Substitutions in a minibinder against an ester cyclase

The target is an ester cyclase from a Chloroflexota bacterium.

Target sequence: MDLFIRQLVDAWNSHDFDQITLLYDADYRGYDVALARPQQGIADLHYTLAVYWQAFPDLHFTAEQFVFDGEQLALFWRATGTHRGTFLHIPATGHTIEVHGAAHHRLRNRKIVQSLYVWDTAGLLRSLKLLPELST

Starting binder, 74 residues: GEEEEARQAEEDLRTAGAIKAGKLTDDEVRRLVRSWPSKSFTDFMVQVVRFANEAGLSEDDARALFARILRLRR

The two are predicted to dock like this:
């Protein structure tokens, strides 16, 4: 696995703002399909991470697939965690989650300057028992 | 144990009260950051989001408080 991708996933799993900041450009802009507001700058990135980490203190990402040309990264991941804090007005349920998602990152000078996170929000709600499982 | 849980609960109440009052000066924020126990600064900031949610702050106010504390961390 590419060294940058390993560093990124390790930083996400560190739950440590300083580890995260090392990999992100100061002019960072981010968008997460589950959140209404875009992230502008490193402070917004940290706030967004704190929202997720407060809700899922054991949030853990596993990289599954990627396409990377040094300038753009498409990273497909699986995330696991336990719902232990309020998330998007949903009080803690104690349920575990397992969801898949993808992130597109644009890099500048080997730092992420722009991200789009797309992930299975409905799958999260099903894991929290707020939606029924769909039959296959 | 119980003593550690009671100490944490008292710290949580004090911090939540200060957030709810909306009257933290920069010096007060710096003191909170410096006085945070053996836990990391990241752990403190994650708890700030929890306290803002519990105090009923709007997202705008919670983001502003969070960004202010980050700036004063240095």
């Amino acid at each position: 696995m590419d060294l940058f991708i390993r560093q990124l996933v390790d930083a996400w799993n560190s739950h440590d703002f300083d580890q995260i900041t090392l990999l992100y450009d100061a002019d960072y802009r981010g968008y997460d399909v589950a959140l209404a507001r875009p992230q502008q700058g490193i402070a917004d990135l940290h706030y967004t991470l704190a929202v997720y980490w407060q809700a899922f203190p054991d949030l853990h990402f596993t990289a599954e697939q990627f396409v990377f040309d040094g300038e753009q990264l498409a990273l497909f991941w699986r995330a696991t965690g336990t719902h232990r804090g309020t998330f998007l007005h949903i009080p803690a349920t104690g349920h575990t989650i397992e969801v898949h998602g993808a992130a597109h990152h644009r890099l500048r000078n080997r730092k992420i300057v722009q991200s789009l996170y797309v992930w299975d929000t409905a799958g999260l709600l099903r894991s929290l028992k707020l939606l029924p499982e769909l039959s296959t | 144990g119980e003593e550690e849980e009671a100490r944490q609960a008292e710290e949580d109440l004090r911090t939540a009260g200060a957030i709810k009052a909306g009257k933290l000066t920069d010096d007060e924020v710096r003191r909170l950051v410096r006085s945070w126990p053996s836990k990391s600064f990241t752990d403190f900031m994650v708890q700030v989001v929890r306290f803002a949610n519990e105090a009923g702050l709007s997202e705008d106010d919670a983001r502003a408080l969070f960004a202010r504390i980050l700036r004063l961390r240095r």

Every structure and outcome here is a computed prediction, and none has been tested at the bench.

The first variant makes V46A and R73N in the starting binder, our reference. V46, on helix 3, rests against the target's A50, W53 and Q54, while R73, on helix 4, forms a salt bridge with the target's D18. Would this variant bind better if it were built? Probably not; it is predicted to fall short. Alanine only grazes its neighbors and asparagine finds no lasting partner, so either lost interaction could be responsible.

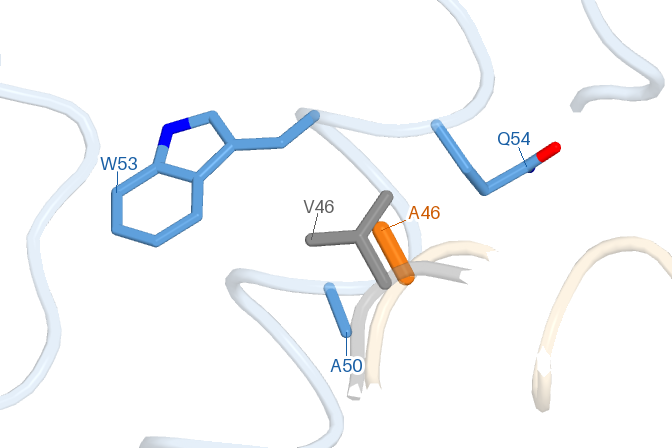
V46A beside the target's A50, W53 and Q54, with the old side chain gray, the new one orange and target residues blue. Here and below, any dashes link polar atoms that lie close in one sampled model; the text goes by what most predictions agree on, which may be fewer bonds.

Which way do T42L and L70S shift predicted affinity? T42, on helix 3, sits against the target's D16, F17 and W53 and hydrogen bonds to the F17 backbone. L70, on helix 4, touches the target's A43. The shift is sharply downward. Leucine reaches the target's H15, F17 and W53 but has no hydroxyl for the hydrogen bond, and serine makes no stable contact. The binder's V46 and F66 also lose packing, suggesting a disturbance beyond the substituted sites.

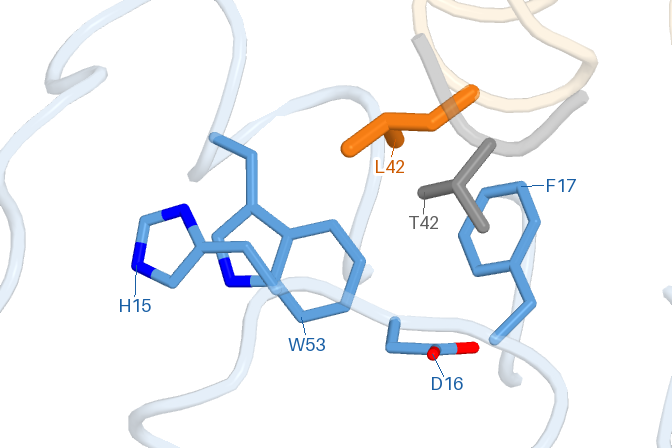
T42L with the target's H15, D16, F17 and W53.

Does a variant with V46Q, N53D and F66V gain or lose affinity? V46 lies on the target's A50, W53 and Q54, N53 brushes its Q54 and T86, and F66, on helix 4, nestles among its F17, H46, Y47 and A50. Neither; predicted affinity is conserved. Glutamine keeps valine's partners, aspartate leans on the target's T86, and the new valine holds only Y47. Giving up so much aromatic packing costs surprisingly little, though the other substitutions may compensate.

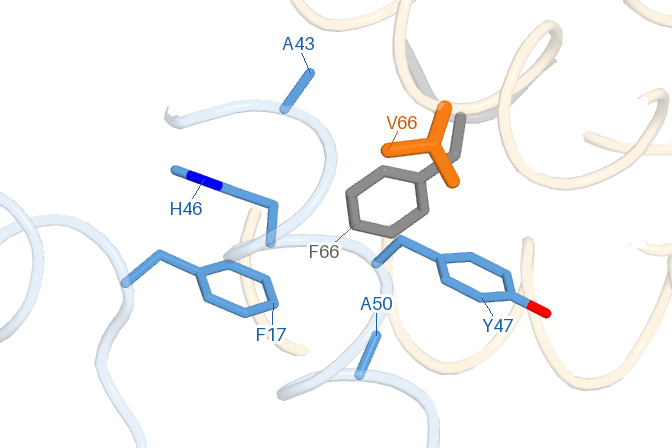
F66V with the target's F17, A43, H46, Y47 and A50.

Would L70A alone, shortening the side chain that touches the target's A43, beat the reference? Probably not; the two are predicted to be even. Alanine has no persistent contact with the target, so the leucine's packing appears to contribute little.

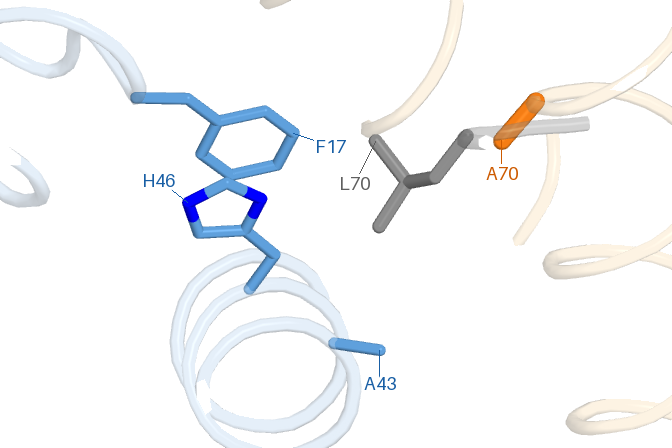
L70A near the target's F17, A43 and H46.

In which direction does T42L alone move affinity, replacing the threonine that meets the target's D16, F17 and W53 and bonds to the F17 backbone? Downward, in the prediction. The hydrogen bond disappears again, and the binder's V46 comes away from the target's A50 and W53. A small polar side chain seems to fit here better than a larger greasy one. The drop is smaller than it was with L70S included.

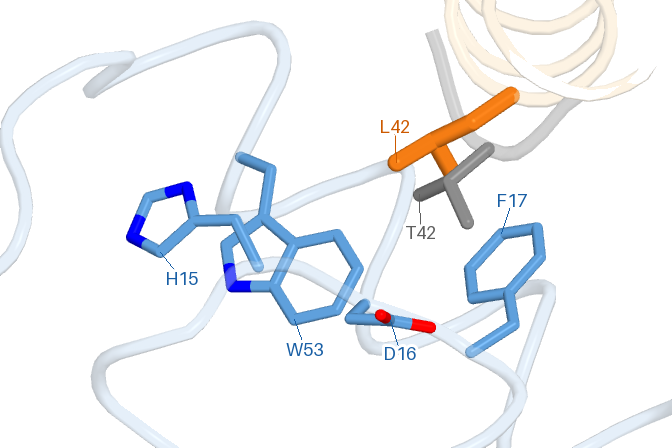
T42L among the target's H15, D16, F17 and W53.

Do R63M and L70V bring a gain or a loss? R63, on helix 4, lies against the target's Y47 and pairs with its D44, but is also near its positively charged R37. L70 touches the target's A43. Neither; computed affinity holds steady. Methionine packs against the target's R37 and Y47, while valine loses touch. Removing a repulsion may offset the loss of the salt bridge.

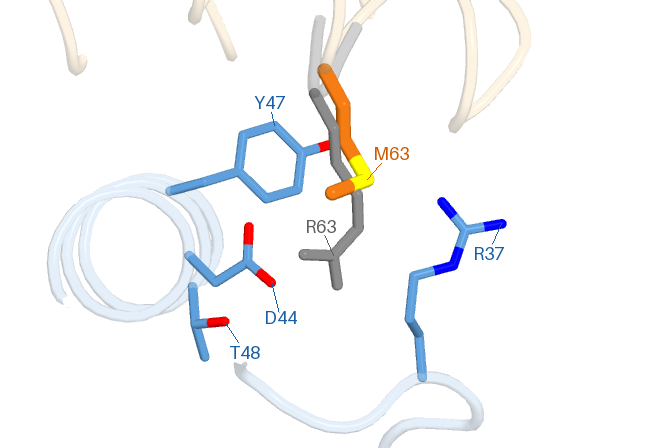
R63M with the target's R37, D44, Y47 and T48.

Would T42S, V46Y and D60G together outdo the reference? T42 bonds to the target's F17 backbone, V46 covers its A50, W53 and Q54, and D60, on helix 4, forms a salt bridge with its R37. Probably not; binding is predicted to weaken. Serine touches F17 without the hydrogen bond, and glycine gives up the salt bridge. Tyrosine extends to the target's F17, while the binder's F66 loses most of its packing, possibly crowded out by the new ring.

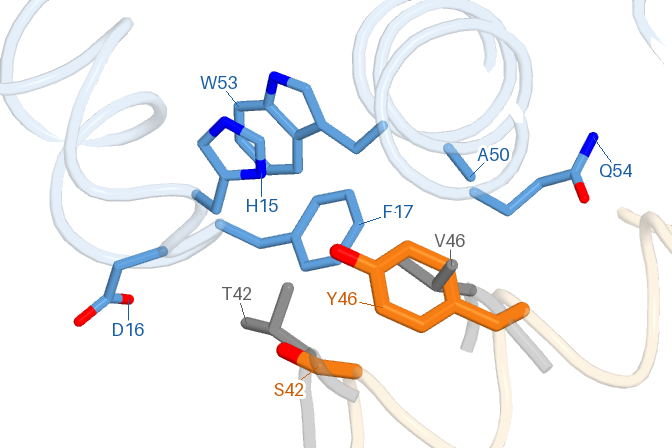
V46Y and T42S with the target's H15, D16, F17, A50, W53 and Q54.

Where do V46M, E59K and F66E take affinity? V46 contacts the target's A50, W53 and Q54, E59 on helix 4 lies against its R37, and F66 meets its F17, H46, Y47 and A50. Predicted affinity goes down. Methionine keeps valine's partners, but lysine trades R37 for Y47, and glutamate scarcely reaches Y47. A positive charge near arginine and a negative one at a largely nonpolar patch are both plausible causes.

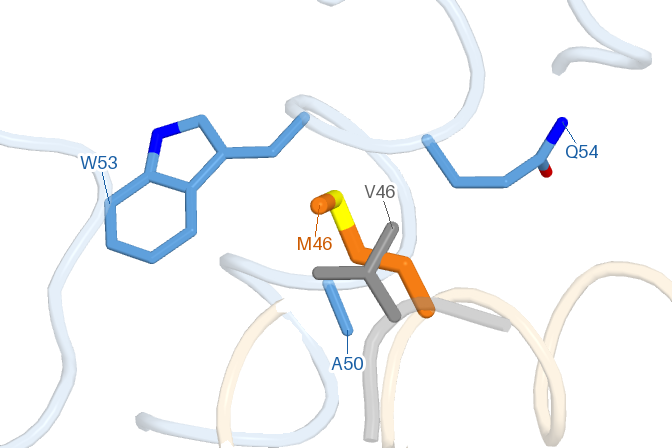
V46M with the target's A50, W53 and Q54.

Does the R50L, R63F and F66W variant gain or lose? R50, on helix 3, skims the target's Q54, R63 engages its D44 and Y47, and F66 sits between its F17, H46, Y47 and A50. It loses heavily in predicted affinity. The binder has no reliable modelled placement, so there are no new contacts to interpret. Bulky rings on neighboring helical turns may be too much for this surface, but that is a guess.

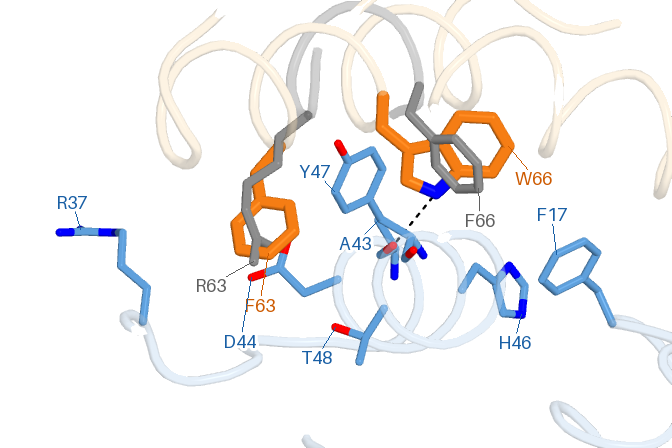
F66W and R63F with the target's F17, R37, D44, H46 and Y47.

Would G17A, at a helix 1 position with no regular target contact, beat the reference? Most likely, yes; it is predicted to bind better and becomes the new reference. The alanine stays clear of the target too, but the binder's S38 now hydrogen bonds to the target's D16 and D18, while the binder's A62 leaves Y47. Alanine favors a helix more than glycine does, so it may act by steadying the fold.

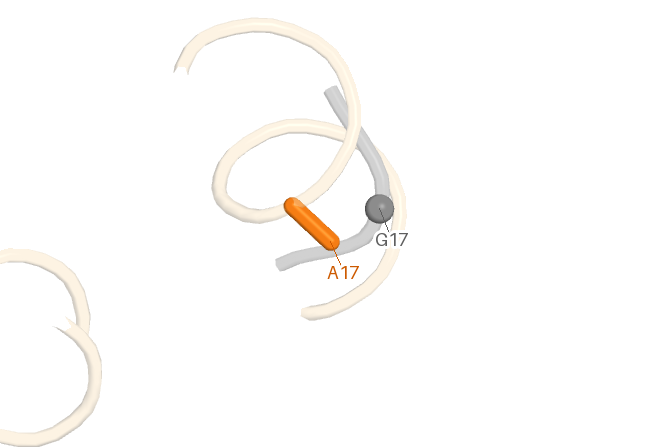
G17A, with the old binder laid onto the new pose and no target residue close enough to draw.

Which way does affinity move with V29I on helix 2 and R68K on helix 4, where neither original residue holds on to the target? Upward, according to the prediction, and this variant becomes the reference, keeping G17A. Neither new side chain engages the target, so the contacts do not explain the gain.

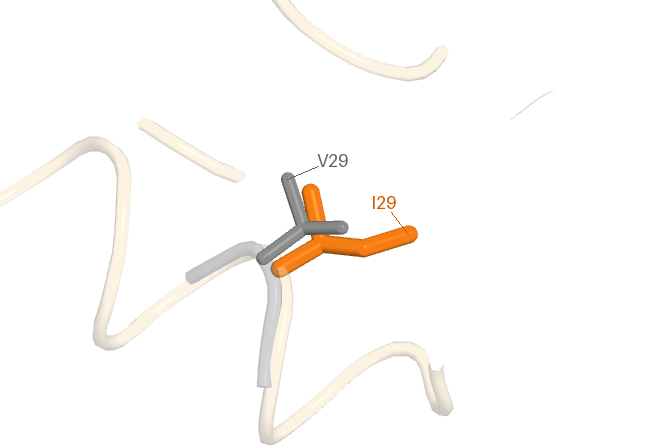
V29I, with no target residue near enough to show.

Do S38R, N53V and R63Y add affinity or cost it? S38, on helix 3, hydrogen bonds to the target's D16 and D18, N53 grazes its Q54 and T86, and R63 contacts its R37, D44 and Y47. They cost predicted affinity. Arginine finds no steady partner despite the nearby acids. Valine meets the target's T86, and tyrosine keeps Y47 while replacing the D44 salt bridge with a hydrogen bond. Losing serine's close polar contacts is one likely contributor.

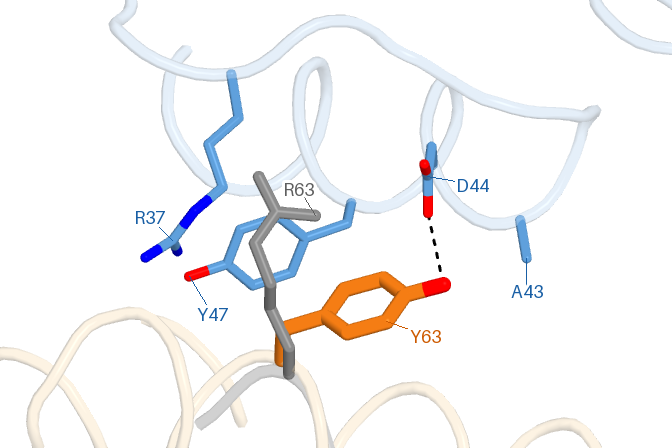
R63Y with the target's R37, A43, D44 and Y47.

Would S40R, D43N and R74K bind better than the reference? The first two positions are on helix 3, the last is at the chain's end, and none has a stable target contact. Most likely, yes; predicted binding improves, and all three join the reference. They still stay off the target, but the binder's S38 gains a hydrogen bond to the target's D18 backbone, and its K39 bonds to the backbone of the target's S14 and H15. The extra positive charge may suit this acidic region, though no single substitution can be credited.

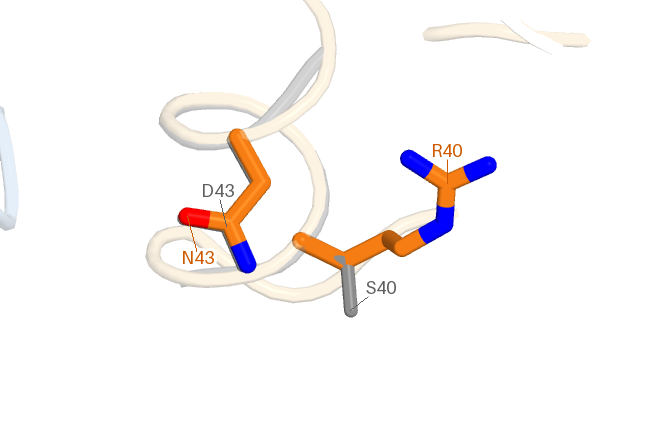
S40R and D43N, with no target residue close enough to appear.

How do V46I, V49M and D60L shift affinity? V46 touches the target's A50, W53 and Q54, V49 on helix 3 touches its Y47, A50, V51 and Q54, and D60 pairs with its R37. In neither direction; predicted affinity is about unchanged. Isoleucine keeps W53 and Q54, methionine keeps all of V49's partners, and leucine loses the salt bridge. The nonpolar patch seems to accept modestly larger side chains, and this salt bridge looks dispensable in their company.

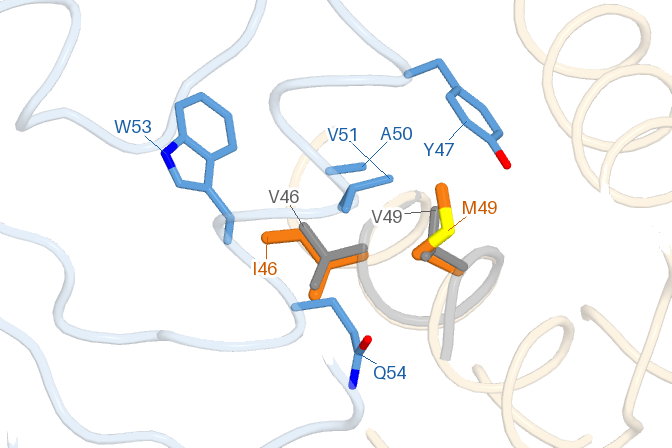
V49M and V46I with the target's Y47, A50, V51, W53 and Q54.

Does K39Q gain or lose affinity by replacing the lysine that bonds to the target's S14 and H15 backbone? Neither; the prediction stays level. Glutamine keeps the bond to H15, suggesting that a neutral hydrogen bond donor is enough here.

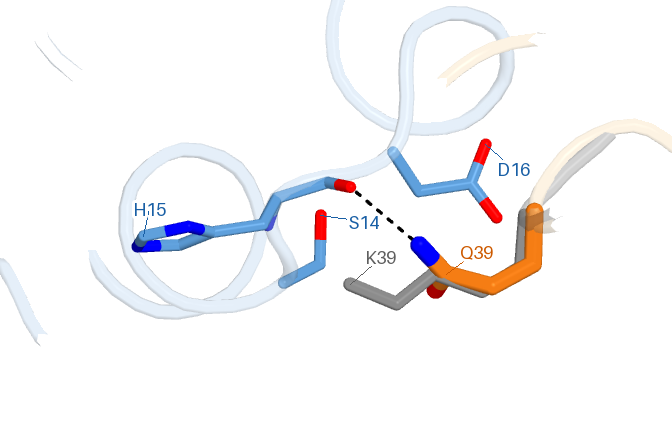
K39Q with the target's S14, H15 and D16.

Would S38Q, R63V and F66L improve on the reference? S38 bonds to the target's D16 and D18, R63 meets its R37, D44 and Y47, and F66 packs against its F17, H46, Y47 and A50. Probably not; predicted binding is far weaker. Glutamine holds D16 but not D18, valine touches A43 and Y47 without a salt bridge, and leucine keeps only Y47. The binder's K39 also loses its backbone bonds. Earlier variants tolerated losses at 63 and at 66, so S38Q or the accumulated losses may be the cause.

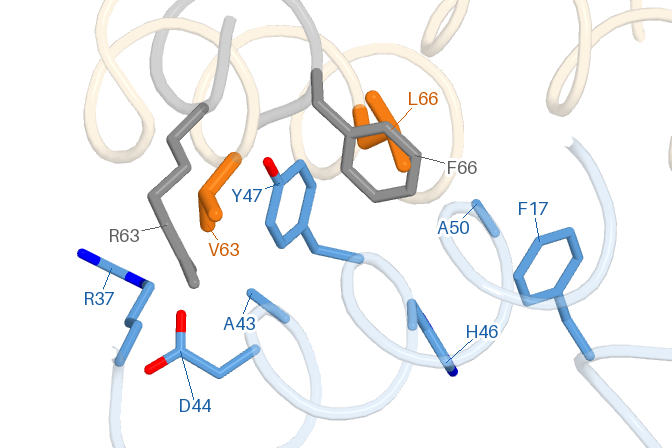
R63V and F66L with the target's F17, R37, A43, D44, H46, Y47 and A50.

Which way do T42I, M45S and V49L, all on helix 3, push affinity? T42 and M45 both rest on the target's F17, with T42 bonding to its backbone, and V49 covers the target's Y47, A50, V51 and Q54. Steeply downward, in the prediction. The binder shifts position and its S38 loses its hydrogen bonds. Isoleucine drops out of contact, serine moves to the target's H46, A50 and W53, and leucine keeps valine's partners. Losing the hold around F17 probably lets the helix slide.

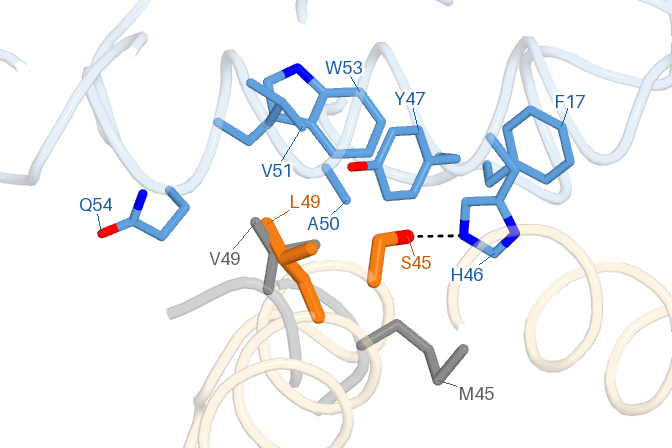
V49L and M45S with the target's F17, H46, Y47, A50, V51, W53 and Q54.

Is affinity gained or lost with V49A and E59Q? V49 lies across the target's Y47, A50, V51 and Q54, and E59 now forms a salt bridge with its R37. Predicted affinity is lost. Alanine reaches only A50, and glutamine just brushes R37 and Y47. Thinner packing and the missing charge pair could each contribute.

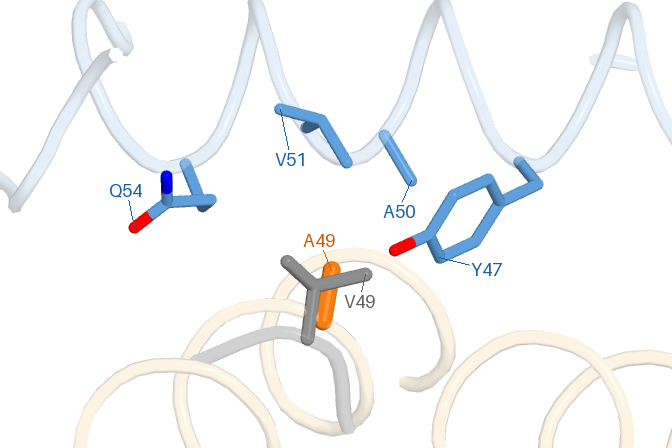
V49A with the target's Y47, A50, V51 and Q54.

The best design overall carries G17A, V29I, S40R, D43N, R68K and R74K. It is predicted to bind far better than the starting binder, with a confidently modelled interface, although none of these residues steadily touches the target.

Final sequence: GEEEEARQAEEDLRTAAAIKAGKLTDDEIRRLVRSWPSKRFTNFMVQVVRFANEAGLSEDDARALFAKILRLRK

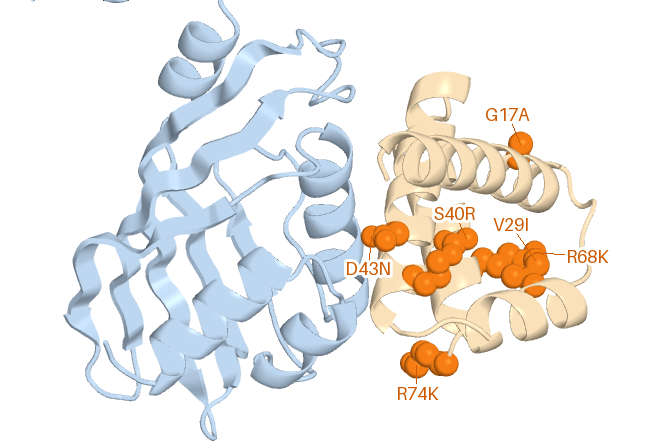
The final complex, with the target pale blue, the binder pale orange and side chains that differ from the start as orange spheres.

The predictions favor a binder that grips the target's S14 to D18 stretch with polar side chains on helix 3: serine at 38, a donor such as lysine or glutamine at 39, and threonine at 42. The evidence is most direct for T42, where leucine alone lowers predicted affinity. Beside these, the binder's F41 and M45 cover the target's F17. Positions 46 and 49 seem to want medium-sized side chains against the target's surface from Y47 to Q54. Valine serves at both, and variants with alanine at either fall short.

On helix 4, the predictions favor keeping glutamate at 59 near the target's R37, arginine or methionine at 63 against its Y47, and phenylalanine at 66, though one variant tolerates valine there. D60 and L70 look more negotiable. The things to avoid, mostly judged from combined substitutions, are larger residues at 38 and 42, a charge at 66, aromatic rings at 46 or 63, and giving up several polar contacts at once. With that interface intact, the predicted gains come from substitutions outside it, such as replacing a helical glycine with alanine.